# Fitting a nanobody to a helical face of a Sporomusa protein

Our target is a mobile element protein from Sporomusa: MGRYTKTLYKLTKANQMTALYGEFILKARSSCERDYYFRLQANWLRKAEALEARLRGLSRKGRRRDA

Our starting binder is a nanobody: QVQLQESGGGLVQPGGSLRLSCIASGRTSSAYTMGWFRQVPGKERTFVSGILWSVGITYYVNSVKGRFTISRDRAKNTVYLQMNSLKPEDTAVYYCAAASGDDGIIYWGQGTQVTVSS

Here is the predicted structure of the unmutated complex.
């Protein structure tokens, strides 16, 4: 499995986790629980944005020349 | 570290509208999600609405859907909460929050009072 495909898989997971913690925020039953999920959502979004940047770099390096 | 400053609270009649603003300063590039929470004295702070900063995806608790709208202006590092059709149950101190994706810290503003009274 190539570096681009592995990175895309990780990005897909990070986006899924970002969405999942959004649902947890809405369903949380205590402020402690809700604050925790709010922090975790931000952590996963940060990971997703870093992976997106990495994919743009890998996509650029993988091009043959005509760009 | 991120500093947050809320404004726009006040006294309004039921059915009225208010627009809250929250200006972020400091290391604002570390704030990945932002949101509004509210607190009534003697009760826990509760979530109202949130926004994913870079992509603009928004969330709302059911009690405010259709009445409140969160938005952001990325150029001004500002988050807004447009509150329409206000009810006495919306009376609370409203806090702006920002979550850093890298240090596990939630940054809070000082709060702005919203009072909905006939």

Let's look at the site, numbering each chain sequentially, with no antibody scheme. The target presents a largely helical face. Its Phe38 meets the binder's framework and third binding loop, CDR3. Target Ile25, Leu26 and Leu45 offer more nonpolar surface, while Gln41, Asp35, Glu49 and several arginines offer polar partners.

Every structure and outcome you'll meet comes from a computer model, not an experiment. Each step makes a few swaps in the best binder so far, the incumbent.

## 1. G101F, D102E

We alter the binder by G101F and D102E, and its predicted grip loosens greatly. Both original CDR3 residues only graze target Asn43 and Arg46, yet the variant has no reliable placement. Perhaps the loop needs glycine's flexibility. We keep the starting design.

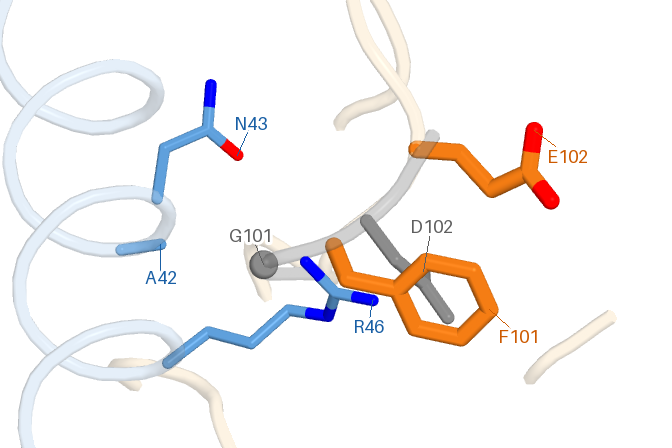
G101F and D102E beside target Ala42, Asn43 and Arg46, with old side chains gray, new ones orange and target residues blue. These views use one predicted model apiece and draw its polar contacts as dashes; the description keeps to bonds found in a majority of the models.

## 2. T33R, L52H, G101S

In predicted binding, the T33R, L52H, G101S variant is badly impaired. Binder Thr33 and Leu52 ordinarily lie against target Gln41, reaching Ala42 and Leu45 respectively. A long arginine and a polar histidine may suit that patch poorly, but the new complex is too uncertain to tell.

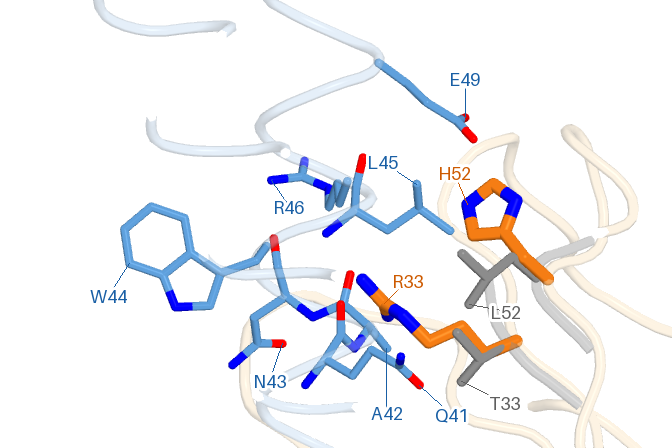
T33R and L52H, overlaid on the incumbent's pose, near target Gln41, Ala42 and Leu45.

## 3. L52F, G104N

Next come L52F and G104N: likely a far looser binder than the incumbent. The original Leu52 touches target Gln41 and Leu45, and the backbone of Gly104 hydrogen-bonds to target Arg39. Asparagine might strain that backbone, though without a dependable pose we can't blame either swap.

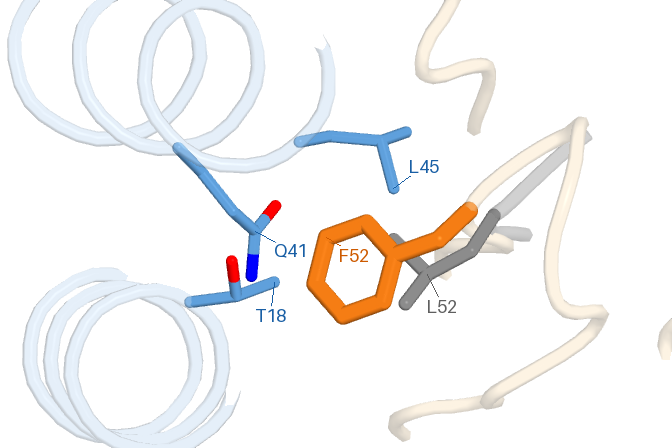
L52F with target Thr18, Gln41 and Leu45.

## 4. A97V, A99S

Swapping in A97V and A99S sharply weakens the modelled grip. Both binder alanines rest against target Phe38, and the variant finds no convincing position. I suspect the ring leaves little room for a branched valine or a serine hydroxyl.

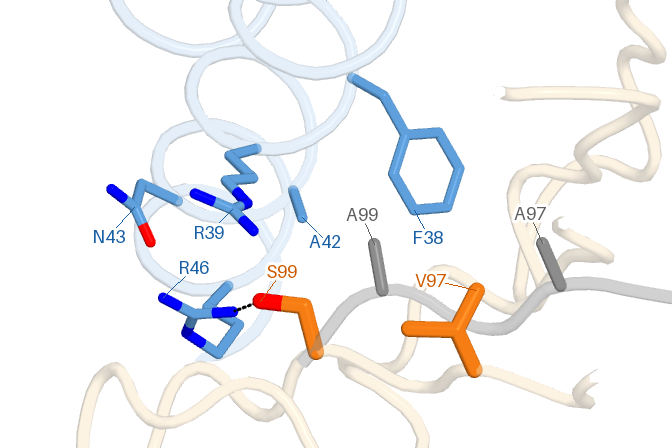
A97V and A99S near target Phe38, Arg39 and Ala42.

## 5. T33G, G101S

Binding-wise, the T33G, G101S variant is predicted to be much worse. Glycine removes the side chain that meets target Gln41 and Ala42, while serine restricts CDR3 near target Asn43. Either could matter; the new contacts can't be read reliably.

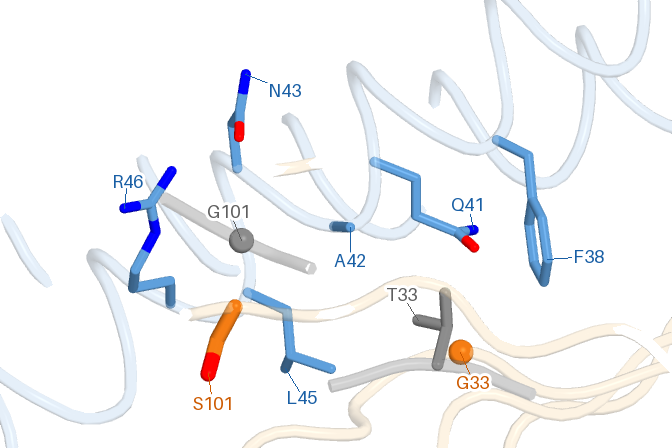
T33G and G101S near target Gln41, Ala42 and Asn43.

## 6. G35D, L52V, Y59R

For G35D, L52V and Y59R, the forecast is far looser binding. Binder Tyr59 normally covers target Gly22 and Leu26 and hydrogen-bonds to Gln41. We lose that ring, shorten Leu52 and put a charge near target Phe38. Any of these might explain why no clear pose emerges.

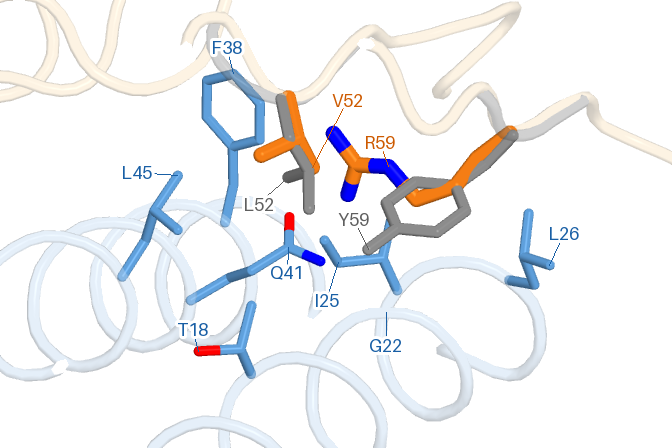
Y59R and L52V, overlaid on the incumbent's pose, with target Gly22, Leu26, Gln41 and Leu45.

## 7. Y32Q, G101D, I106V

We apply Y32Q, G101D and I106V, and the computed hold slackens severely. Binder Tyr32 lies along the target helix from Ala42 to Glu49, and Ile106 meets target Asp35, Phe38 and Arg39. Smaller replacements may cover less surface, but the variant's placement is unresolved.

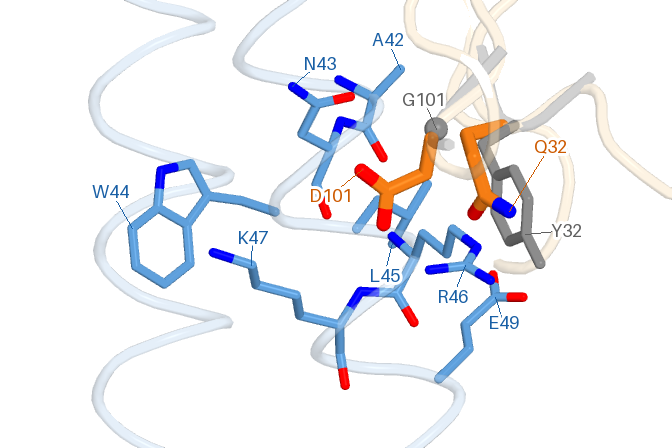
Y32Q and G101D, overlaid on the incumbent's pose, near target Asn43, Arg46 and Glu49.

## 8. A31V, Y32K, T33N

Predicted binding of the A31V, Y32K, T33N variant is improved. Binder Lys32 keeps the tyrosine's contacts with target Ala42, Leu45, Arg46 and Glu49, and adds a salt bridge to Glu49. Notice how lysine manages both: its hydrocarbon stem packs while its tip carries charge.

Where threonine simply packed, binder Asn33 hydrogen-bonds to target Gln41 and the backbone of Phe38. Binder Leu52 now reaches target Thr18, while Val31 makes no lasting contact. The new polar bonds plausibly explain the gain, though the swaps aren't separated. All three enter the incumbent.

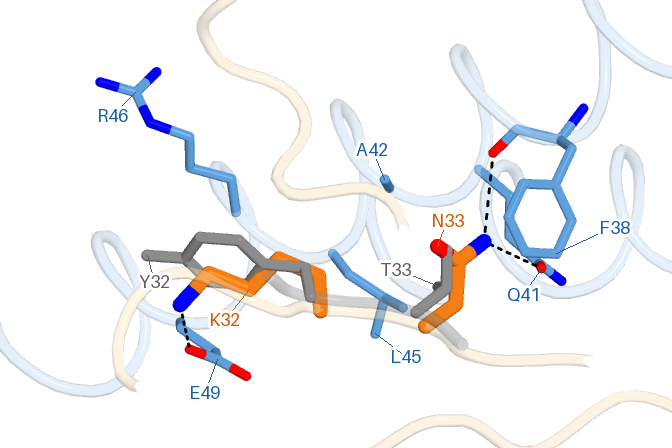
Y32K and T33N with target Phe38, Gln41 and Glu49.

## 9. L52Y, I105L

Now L52Y and I105L: likely tighter than the incumbent. Binder Tyr52 retains leucine's contacts with target Thr18 and Leu45 but gives up Gln41. Position 105 only skims target Arg39, before and after.

Elsewhere, binder Asn33 gains target Leu45, and binder Thr46 takes over from Phe37 and Phe47 against target Arg34. Binder Ser54 loses its hydrogen bond to target Glu49. These mixed changes don't clearly explain the gain. We carry both swaps forward.

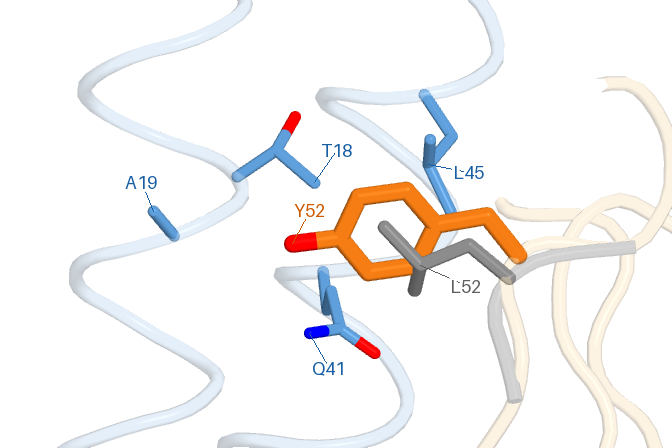
L52Y among target Thr18, Ala19, Gln41 and Leu45.

## 10. G35R, Y52R, L105N

Introducing G35R, Y52R and L105N greatly loosens the predicted grip. One arginine replaces a glycine beside target Phe38, and the other replaces a ring against target Leu45. No trustworthy pose results, perhaps because bulky charges suit neither nonpolar neighbor.

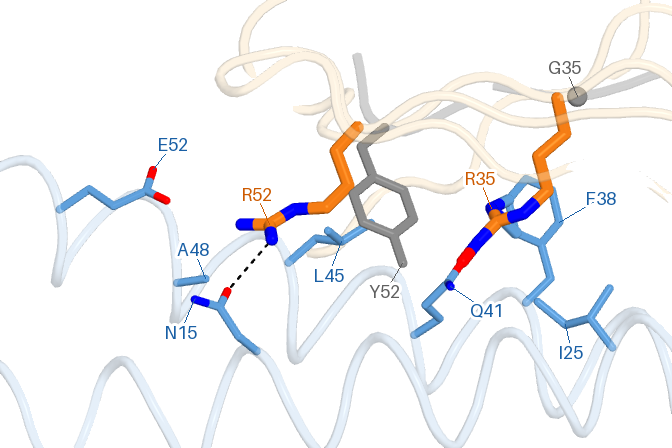
Y52R and G35R near target Phe38, Gln41 and Leu45.

## 11. N33Y, Y59H

With N33Y and Y59H, modelled binding is heavily impaired. Both incumbent residues hydrogen-bond to target Gln41. Tyrosine may be too large at 33, and histidine may cover target Ile25 and Leu26 poorly, though the variant's geometry remains uncertain.

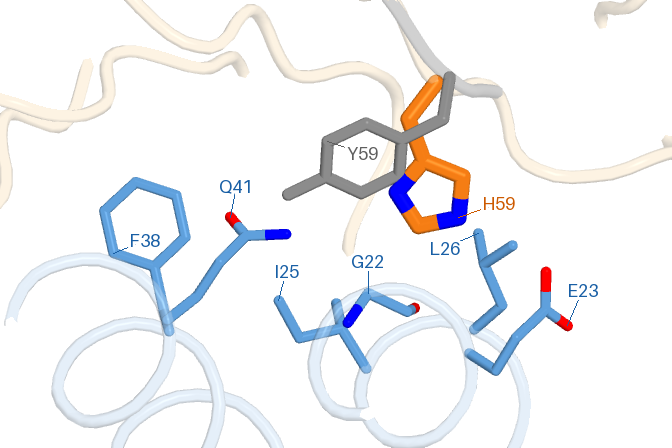
Y59H, overlaid on the incumbent's pose, with target Ile25, Leu26 and Gln41.

## 12. N33L, M34L

Take N33L and M34L: likely on par with the incumbent, which stays. Binder Leu33 loses asparagine's hydrogen bonds but nestles against target Phe38, Gln41 and Ala42. Binder position 34 hardly meets the target either way. Packing may therefore stand in for hydrogen bonding here, which tempers our reading of step 8.

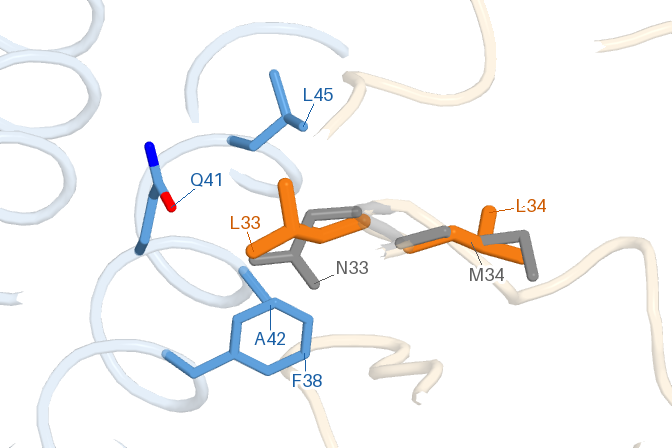
N33L and M34L beside target Phe38, Gln41 and Ala42.

## 13. Y52M, Y59N, G101N

We make Y52M, Y59N and G101N, and the expected hold becomes much weaker. Binder Met52 keeps tyrosine's partners. Asn59 bonds to the backbone of target Gly22 and touches Leu26, but abandons Ile25 and Gln41. Binder position 101 trades its backbone bond to target Asn43 for contact with Arg46. Both losses could contribute.

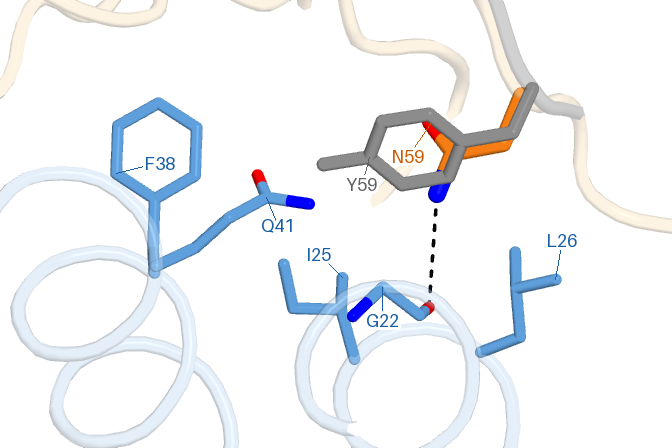
Y59N with target Gly22, Ile25, Leu26 and Gln41.

## 14. Y59N, G104P

The Y59N, G104P variant has impaired predicted binding. Pro104, like the incumbent's glycine, only brushes target Arg39. Asn59 scarcely reaches target Gly22 and Leu26, and binder Val61 loses Leu26 too. The missing aromatic ring seems the likelier cause.

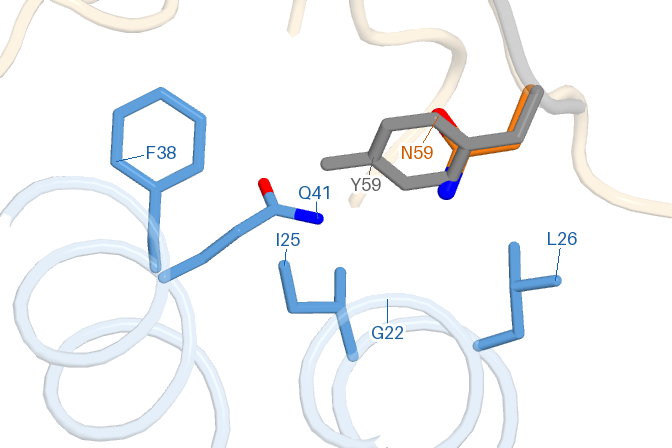
Y59N in this variant, near target Gly22, Leu26 and Gln41.

## 15. M34Y, Y59K

For M34Y and Y59K, the prediction is a far looser binder. Tyr34 stays marginal, while Lys59 gives up all the tyrosine's contacts and merely grazes target Glu23. Compare step 8: tyrosine to lysine again, but here without packing or a salt bridge, which probably explains the difference.

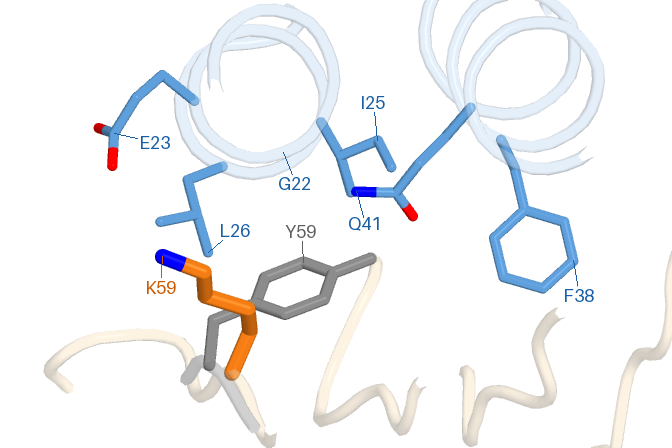
Y59K near target Glu23, Leu26 and Gln41.

## 16. G35I, D102E

Altering the binder by G35I and D102E drastically loosens its computed grip. Isoleucine may crowd target Phe38, and lengthening Asp102 may disturb its contact with target Arg46. There is no credible pose to check either idea against.

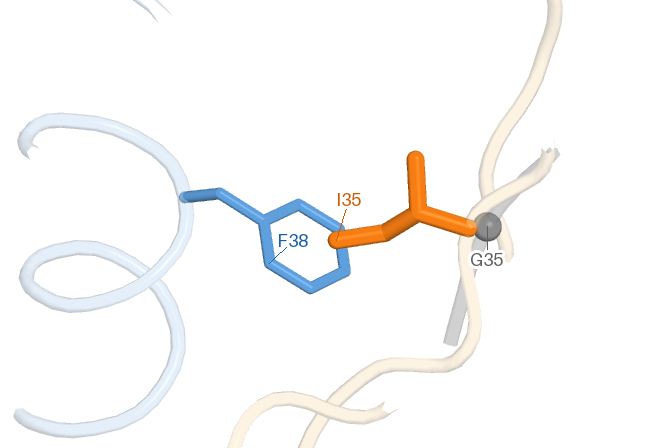
G35I, overlaid on the incumbent's pose, beside target Phe38.

## 17. M34N, A98T, I106M

Binding-wise, the M34N, A98T, I106M variant is predicted to be essentially unchanged. Binder Met106 meets target Asp35, Phe38 and Arg39, as isoleucine does, suggesting that either nonpolar chain can serve. Binder positions 34 and 98 remain at the fringe of Phe38. We keep the incumbent.

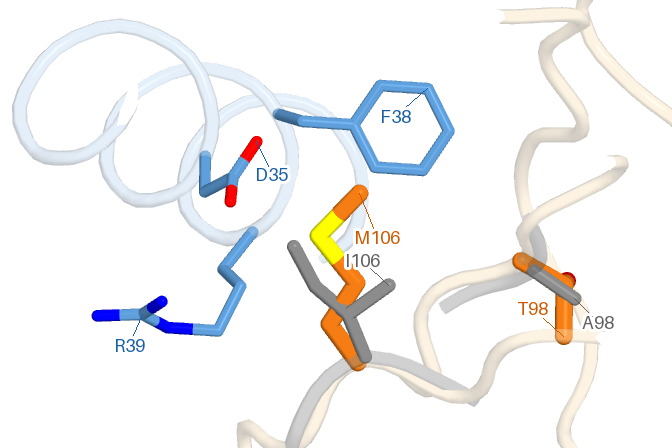
I106M and A98T with target Asp35, Phe38 and Arg39.

## 18. Y52I, Y59D, L105M

Consider Y52I, Y59D and L105M: likely much looser than the incumbent. Binder Ile52 keeps target Leu45 but loses Thr18, Asp59 retains only target Leu26, and Met105 stays peripheral. Removing both rings and placing an acid against leucine plausibly accounts for the drop.

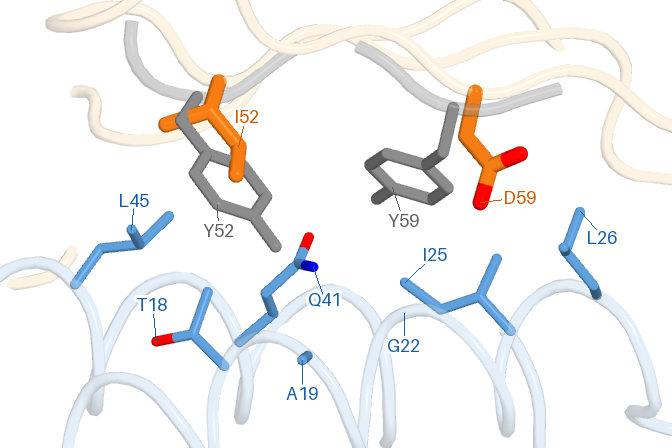
Y59D and Y52I near target Thr18, Leu26, Gln41 and Leu45.

## 19. G35S, Y52R, D102P

We swap in G35S, Y52R and D102P, and the modelled grip weakens steeply. We lose the ring against target Thr18 and Leu45 and the aspartate against target Arg46, while adding a hydroxyl near target Phe38. With no secure placement, the cause stays open.

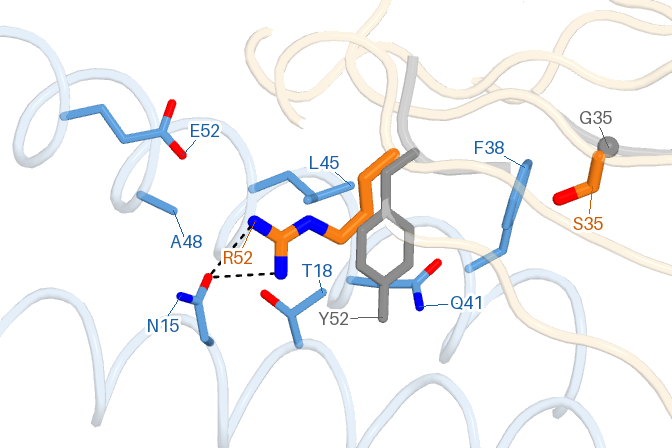
Y52R and G35S near target Thr18, Phe38 and Leu45.

## What the target asks of a binder

The best design comes from step 9 and carries A31V, Y32K, T33N, L52Y and I105L. Its interface is confidently modelled, and its predicted binding is far better than the start's.

Here is its sequence: QVQLQESGGGLVQPGGSLRLSCIASGRTSSVKNMGWFRQVPGKERTFVSGIYWSVGITYYVNSVKGRFTISRDRAKNTVYLQMNSLKPEDTAVYYCAAASGDDGLIYWGQGTQVTVSS

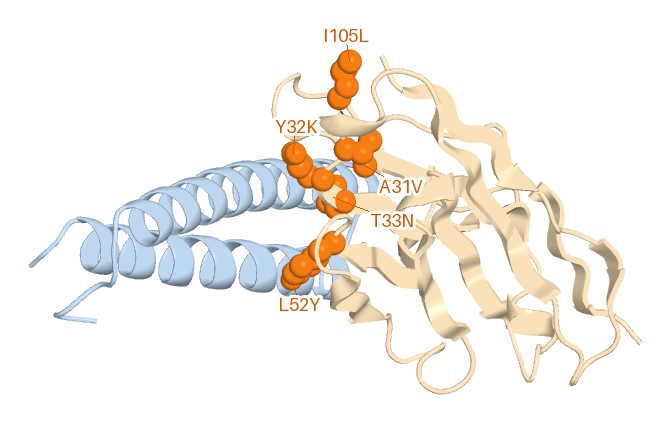
The final complex, with the target pale blue, the binder pale orange and side chains that differ from the start as orange spheres.

So what do the predictions favor? Every step combines swaps, so these lessons are inferences. In CDR1, they favor Lys32, lying along the helix and pairing with target Glu49. At 33, they favor a medium-sized residue, asparagine or leucine, against target Phe38 and Gln41.

In CDR2, they favor Tyr52 against target Thr18 and Leu45, and especially Tyr59, which covers target Gly22, Ile25 and Leu26 while bonding to Gln41. Every variant replacing Tyr59 fares worse.

Around target Phe38, they favor keeping the binder's small Gly35, Ala97 and Ala99, with isoleucine or methionine at 106. Binder framework residues 44 to 47, never swapped, extend the interface across target Ile25, Leu26, Ser31 and Arg34.

Finally, the predictions argue against replacing binder Gly35, putting charge at 52 or 59, or disturbing Gly101, Asp102 and Gly104 in CDR3. They favor a binder that leaves room for target Phe38, covers the nearby leucines and puts charge where a partner awaits it.